A tryptophan near the start of a helix marks the site studied here on the LasR-specific antiactivator QslA domain-containing protein from Pseudomonas. All structures and outcomes were computed rather than measured, so every statement about binding is a prediction from a modeled interface.

Target sequence: MHSPAFTRAHHPTGKLFTTHIPAADGQPALELFWLQDCQAAIDAGQRRAERWLMEKEPASLWAVLLVGREGQVPEGQRTAYEVAFLARLQQRLLAQEAGS

Starting design, a 90-residue minibinder: MFTIRDIIRLFLHLIVRFLRAASNGRGVYYFPADGGPARFFYAPDPEDLRELREYVEENGFRVATFSEAFRYFVRYLRDFLRLLLRRLRR

Here is the predicted structure of the unmutated complex.
Amino acid sequence: MHSPAFTRAHHPTGKLFTTHIPAADGQPALELFWLQDCQAAIDAGQRRAERWLMEKEPASLWAVLLVGREGQVPEGQRTAYEVAFLARLQQRLLAQEAGS
Amino acid sequence: MFTIRDIIRLFLHLIVRFLRAASNGRGVYYFPADGGPARFFYAPDPEDLRELREYVEENGFRVATFSEAFRYFVRYLRDFLRLLLRRLRR
Repeated sequence: MHSPAFTRAHHPTGKLFTTHIPAADGQPALELFWLQDCQAAIDAGQRRAERWLMEKEPASLWAVLLVGREGQVPEGQRTAYEVAFLARLQQRLLAQEAGS
Repeated sequence: MFTIRDIIRLFLHLIVRFLRAASNGRGVYYFPADGGPARFFYAPDPEDLRELREYVEENGFRVATFSEAFRYFVRYLRDFLRLLLRRLRR
């Protein structure tokens, strides 16, 4: 049965927020979409990943991620933080590899 | 301290997260009909997922099957493992 809710109507403007992960090493590019504003959590996750990468003696990556996400409320913000952290970390590590 | 055990715990966490997202429909990989790069969509709550699905279908994308999503997740973990192991050796 075809859903009557499925229409050719356009998605509401301004509701999608994106994070782009570029393609590399045969891995396709990814677009992460958020239907609500999680920008603060995304920024925090990205900053924490950058800081971890700059540490001379880096702490446990697993622990750093989990402690950082526990500071985010509600659960959607925690997921955005975690995804942003991991995406930025991968992005930077790929960039370092590509620049060799 | 960043160690091999640390990577294992992180990956176990990511696997559990993937399985929860797949069962709850909150995170999906889409394959555009034109064969472009796969897209990952995340919806923080169930109402947002319905709107995201409408957006995807309106724009000619399709919802990835579990098998397709799993394959991309495994590739993601494989590539991420390589990068983390390189970082560990520094």

In the starting model, the binder's first helix lay against target Trp62, Leu61 and Glu82. Its second strand paired with the target strand around Phe33, and its third helix ran along target Leu86 to Glu97. Substitutions are always in the binder, and each variant was built on, and compared with, the best design so far.

Leu10→Ile, in the first helix, scored above the starting design. Leucine had touched target Leu61 and Leu86, whereas isoleucine kept Leu61 and traded Leu86 for Trp62. Its earlier branch point may suit this hydrophobic patch better. Ile10 was carried forward.

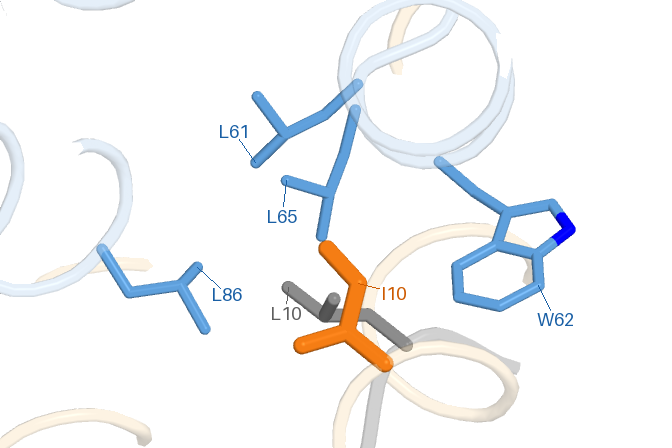
Leu10→Ile near target Leu61, Trp62 and Leu86, with the old side chain gray, the new one orange and target residues blue. In every panel, a dashed line is a polar contact in that particular model; the description keeps to bonds found in a majority of the models.

Arg39→Ile in the second strand, with Arg87→Tyr in the third helix, left predicted binding about unchanged. Arg39 had rested on target Glu31, which isoleucine only grazed. Tyrosine preserved arginine's contacts with target Trp52 and Leu93 and its hydrogen bond to the Leu53 backbone, adding packing on Leu53. The pose shifted, and neither substitution was kept.

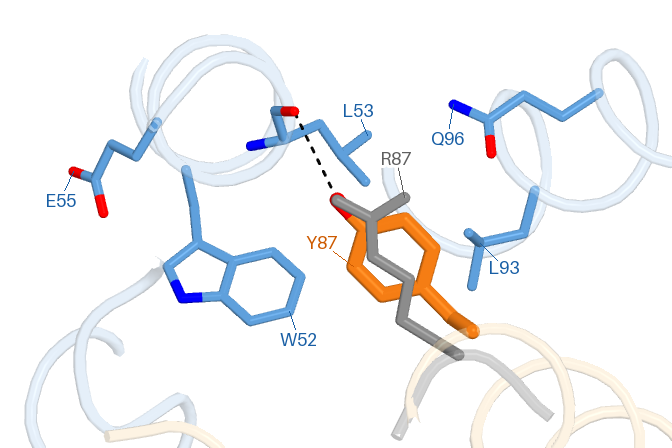
Arg87→Tyr beside target Trp52, Leu53 and Leu93.

Tyr72→Glu, in the third helix, scored about level with the best design so far. The ring had lain on target Pro28, while glutamate hardly reached it, suggesting that this contact contributed little at that stage. Tyr72 stayed.

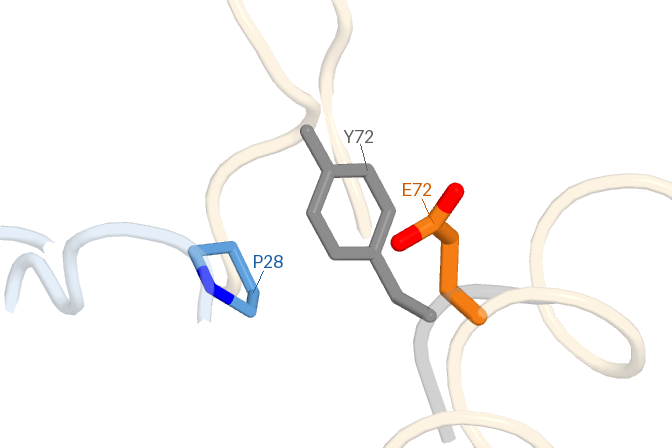
Tyr72→Glu next to target Pro28.

Phe80→Ile, further along that helix, came out far behind in the prediction. Phenylalanine had spanned target Leu86, Leu89 and Gln90. Isoleucine lost Leu86, and the binder's Arg86 lost its salt bridge to target Glu97. The smaller side chain probably could not fill the space occupied by the ring.

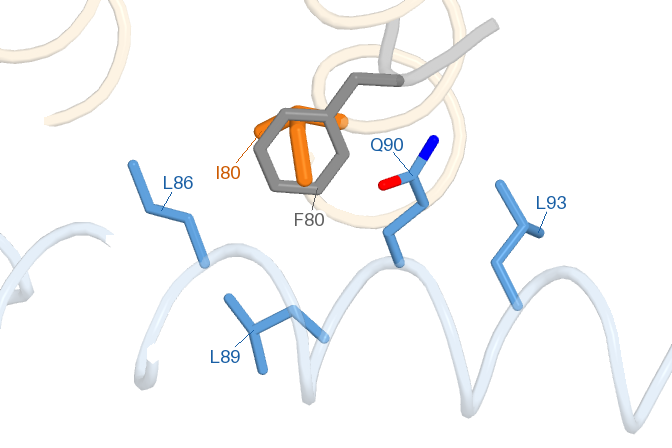
Phe80→Ile against target Leu86, Leu89 and Gln90.

Tyr76→Arg with Asp79→Gln, both in the third helix, was expected to enhance affinity. Tyrosine had packed on target Gln27 and Gln90; arginine kept Gln27 and hydrogen-bonded to the backbone of Pro22 and Pro28. Glutamine settled on target Ala24 and Asp25, a loop that aspartate had only brushed. Removing a negative charge near Asp25 may have helped, although the two effects could not be separated. Both were carried forward.

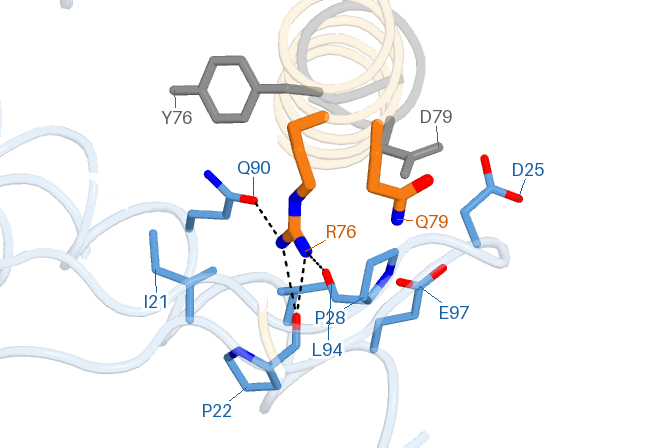
Tyr76→Arg and Asp79→Gln near target Pro22, Asp25, Pro28 and Gln90.

Arg39→Ile, Phe40→Leu and Phe41→Tyr, all in the second strand, were together inferior by the score. Position 39 lost a salt bridge to target Glu31, position 40 lost its backbone hydrogen bonds to Glu31 and Phe33, and position 41 no longer packed on target Phe6 and Phe33. The strand pairing appeared to have loosened, and the set was dropped.

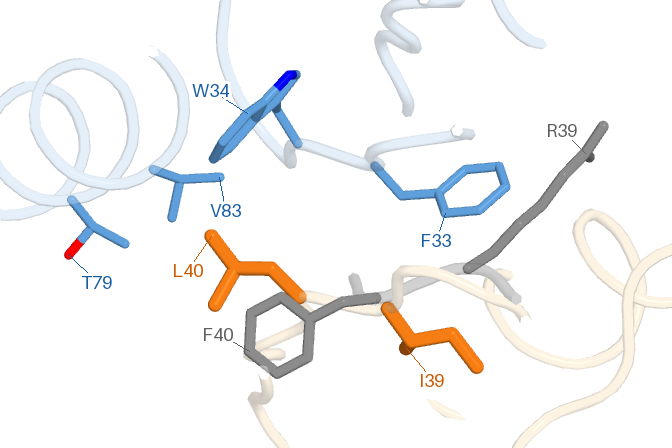
Phe40→Leu and Arg39→Ile near target Phe33 and Trp34, with the old binder laid onto the new pose.

Phe40→Leu and Phe41→Tyr, this time with Ala43→Asn in the following loop, came out ahead in the prediction. Leu40 held both backbone bonds and the packing on target Leu32, though not Trp34, and Tyr41 lay on target Phe33 and Leu35. Alanine had only touched Leu35, whereas Asn43 hydrogen-bonded to target Gln36 and the Gly76 backbone. The contrast with the previous variant could reflect gaining Asn43, retaining Arg39, or both. All three substitutions were carried forward.

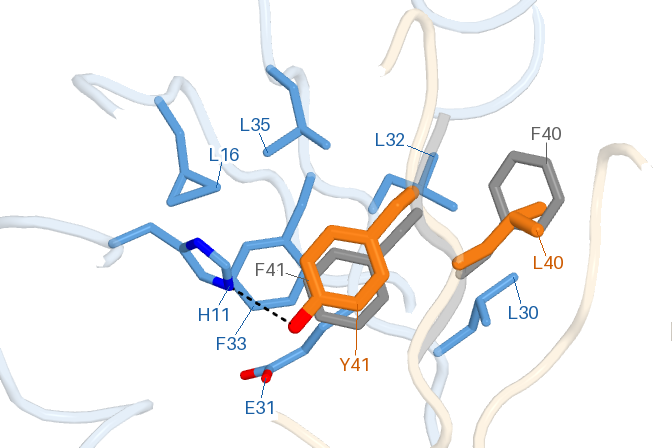
Phe40→Leu and Phe41→Tyr along target Leu32, Phe33 and Leu35.

With Arg39→Ile, Phe61→Tyr in the third strand and Leu83→Ala in the third helix, predicted binding was greatly reduced. No reliable pose emerged. Arg39 had packed on target Phe33 and Leu83 on target Leu93, Leu94 and Glu97, while Phe61 had no stable target contact. Alanine would cover less of that leucine patch, but the cause was not isolated.

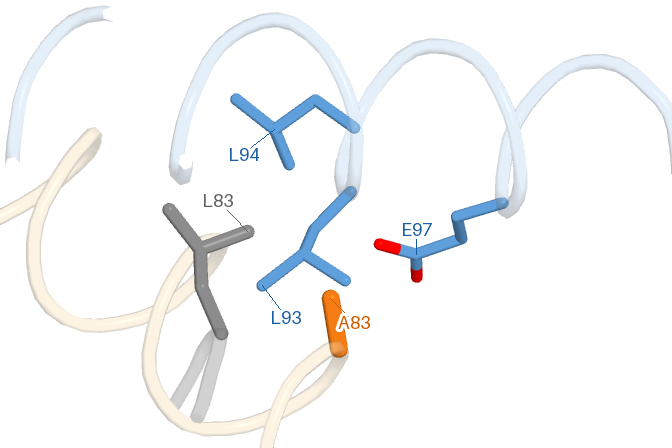
Leu83→Ala beside target Leu93, Leu94 and Glu97.

Phe61→Tyr with Arg87→Tyr scored far below the best design so far, and the model could not place the binder with confidence. Arg87 had contacted target Trp52, Leu53 and Leu93, which tyrosine had managed earlier. Suspicion therefore fell on Tyr61, shared with the previous variant, whose hydroxyl might disturb the binder's own fold.

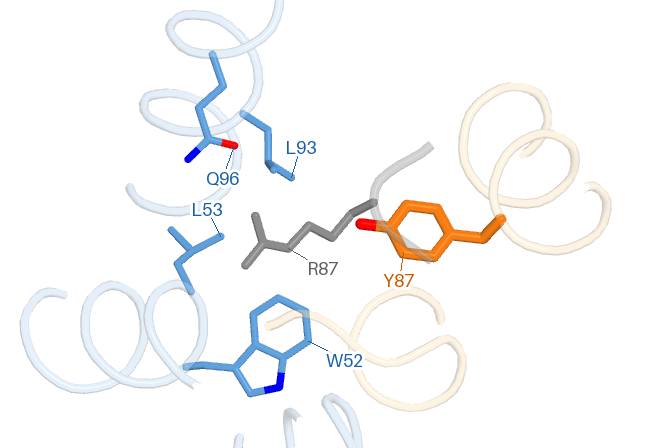
Arg87→Tyr near target Trp52, Leu53 and Leu93, with the variant laid onto the earlier design's pose.

Arg9→Lys, Tyr41→Val and Arg78→Gln, in the first helix, second strand and third helix respectively, were expected to reduce affinity sharply. Lysine still packed on target Trp62, and valine on Phe33 and Leu35. Neutral glutamine, however, gave up the salt bridge to target Asp25, and the binder's Tyr42 lost a backbone bond to Leu35. Either loss may have mattered.

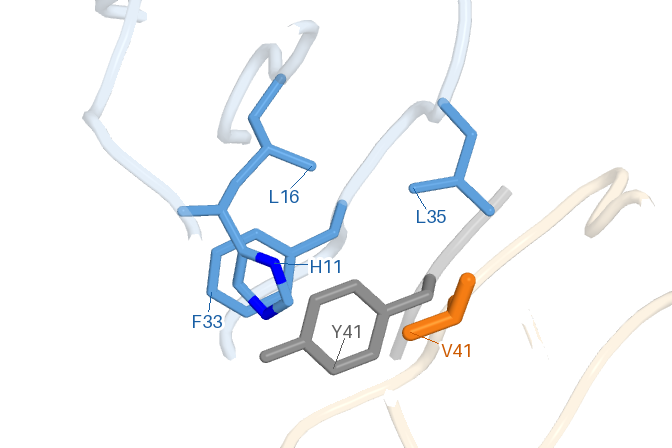
Tyr41→Val against target Phe33 and Leu35.

Phe2→Met, in the N-terminal loop, was far inferior by the score. Phenylalanine had packed on target Trp52, Pro58 and Leu61, with a backbone hydrogen bond to Pro58. Methionine kept Trp52 and Leu61 but lost both links to the proline. A flexible hydrophobic chain was apparently a poor replacement for a flat ring here.

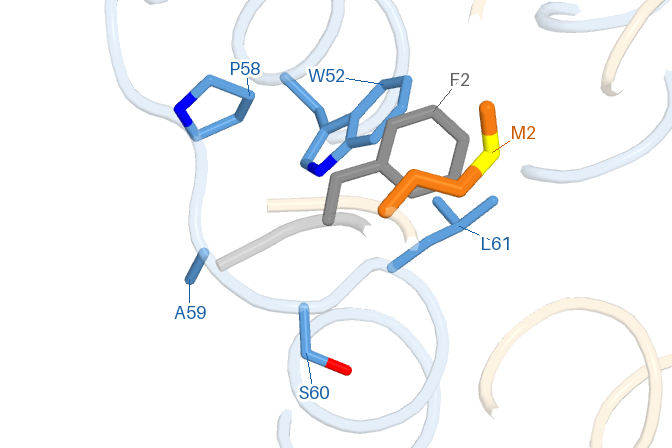
Phe2→Met among target Trp52, Pro58 and Leu61.

Pro37→Gln, Tyr42→Ala and Asn43→Ser, in and around the second strand, fell far behind in the prediction. Glutamine lost proline's packing on target Ala29 and Glu31. Alanine kept only Trp34 of tyrosine's partners, giving up target Leu32, Val83 and the backbone bonds to Phe33 and Leu35. Serine made neither of asparagine's hydrogen bonds. The pairing thus seemed weakened at both ends.

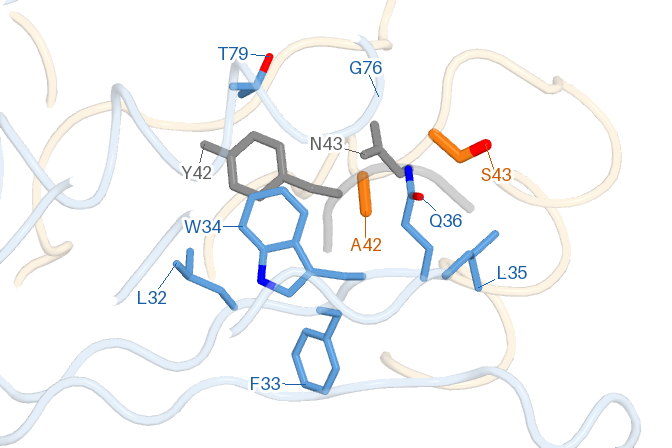
Tyr42→Ala and Asn43→Ser near target Leu32, Trp34, Gln36 and Gly76.

Phe2→Glu, combined with Arg39→Ile and Arg87→Tyr, scored far below the best design so far. Ile39 still packed on target Phe33, adding Phe6, and Tyr87 retained arginine's contacts, but Glu2 found no lasting partner. Since the other two substitutions had been neutral together in an earlier design, replacing the ring with a charge beside target Trp52 and Leu61 was the likeliest cause.

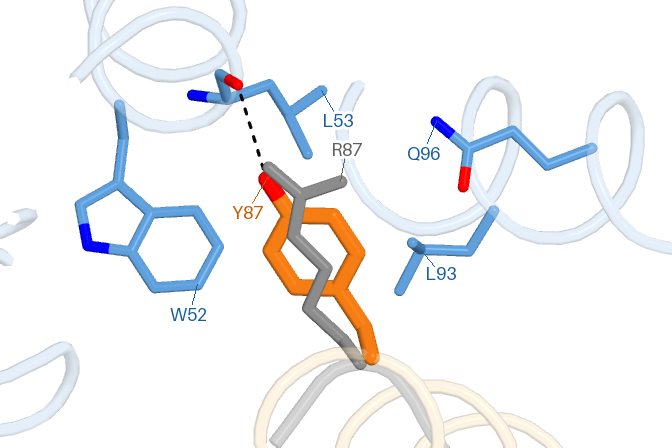
Arg87→Tyr alongside target Trp52, Leu53, Leu93 and Gln96.

For Arg17→Lys in the first helix, with Gly36→Asn in the loop before the second strand, predicted binding was much reduced. Lysine preserved the salt bridge to target Glu82. Glycine had just grazed target Pro28, and asparagine made no steady contact. The pose moved, and the binder's neighboring Pro37 and Ala38 lost contacts with target Glu31, hinting that this loop relied on glycine's backbone freedom.

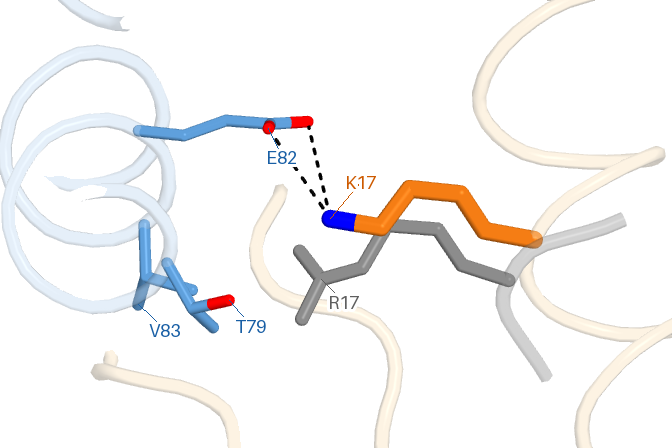
Arg17→Lys near target Thr79, Glu82 and Val83.

Gly36→Asn with Phe80→Leu was expected to reduce affinity greatly. Asn36 again had no partner, and the pose shifted. Leucine lost the ring's packing on target Leu86 and Leu89 and scarcely reached Gln90. This fitted the isoleucine result at position 80, although Asn36 may have shared the blame.

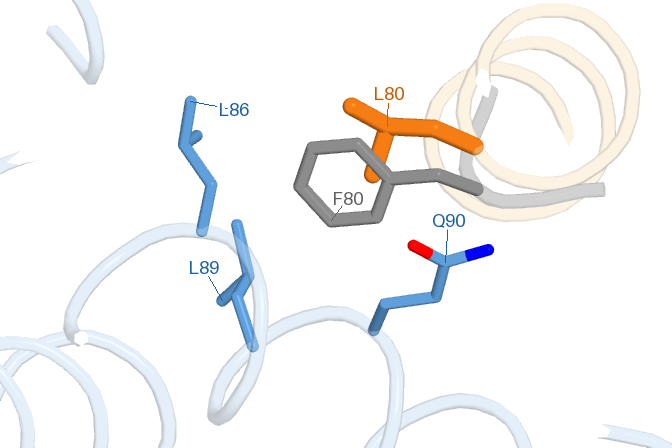
Phe80→Leu facing target Leu86, Leu89 and Gln90.

Tyr42→Val, in the second strand, scored below the best design so far. Valine still touched target Trp34 and Val83 and bonded to the Phe33 backbone, but lost Leu32 and the backbone bond to Leu35. Although valine generally suits strands, it probably lacked the reach needed here.

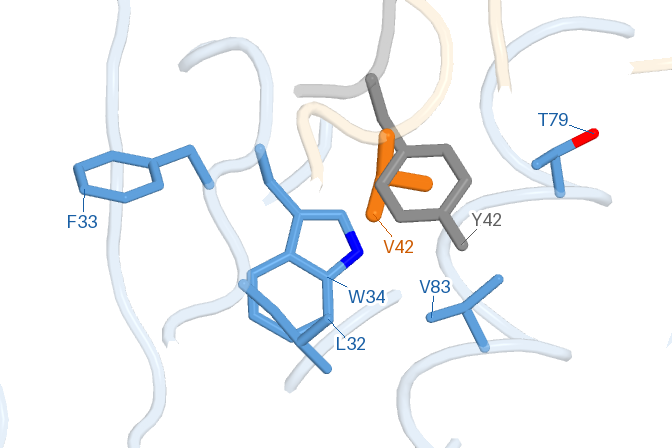
Tyr42→Val near target Leu32, Trp34 and Val83.

Phe2→Asp, Asn59→Tyr in the second helix and Arg76→Thr were together far inferior by the score, and gave no dependable pose. Asn59 had made no steady target contact, but the set removed both the ring at target Trp52 and Pro58 and the arginine that bonded to the Pro22 and Pro28 backbone. The result agreed with the other position 2 variants without singling out a cause.

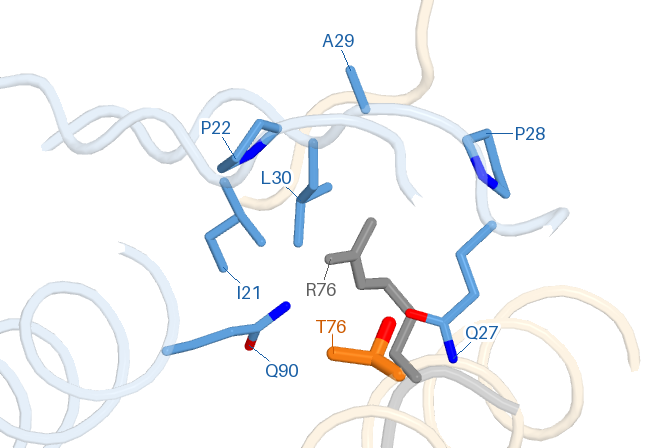
Arg76→Thr near target Pro22, Gln27 and Pro28.

The best design overall carried Leu10→Ile, Phe40→Leu, Phe41→Tyr, Ala43→Asn, Tyr76→Arg and Asp79→Gln. It scored far above the starting design, with a confidently predicted interface.

Final sequence: MFTIRDIIRIFLHLIVRFLRAASNGRGVYYFPADGGPARLYYNPDPEDLRELREYVEENGFRVATFSEAFRYFVRRLRQFLRLLLRRLRR

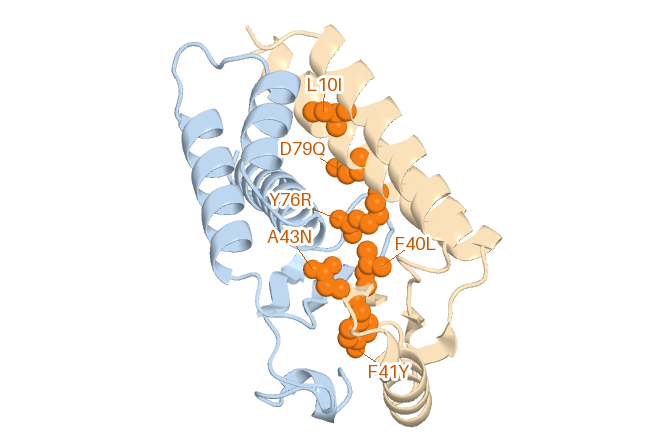
The whole final complex, with the target pale blue, the binder pale orange and side chains that differ from the start as orange spheres.

For this target, the predictions favored aromatic side chains at three binder positions, each tested alone: Phe2 against target Trp52, Pro58 and Leu61; Tyr42 against Leu32, Trp34 and Val83; and Phe80 against Leu86, Leu89 and Gln90. Beside target Leu61, they preferred isoleucine to leucine at position 10.

They also favored a binder strand paired with target Glu31 to Leu35, with Leu40, Tyr41 and a hydrogen-bonding Asn43 succeeding as a set. The target loop from Pro22 to Pro28 suited the long polar pair Arg76 and Gln79. The final model also held salt bridges from binder Arg17, Arg78 and Arg86 to target Glu82, Asp25 and Glu97, respectively, though none was tested alone.

The predictions argued against replacing the three rings with aliphatic side chains and, less directly, against an acid at position 2. Gly36 and Phe61 also looked best left alone, despite making little or no target contact, although that evidence came only from combined substitutions.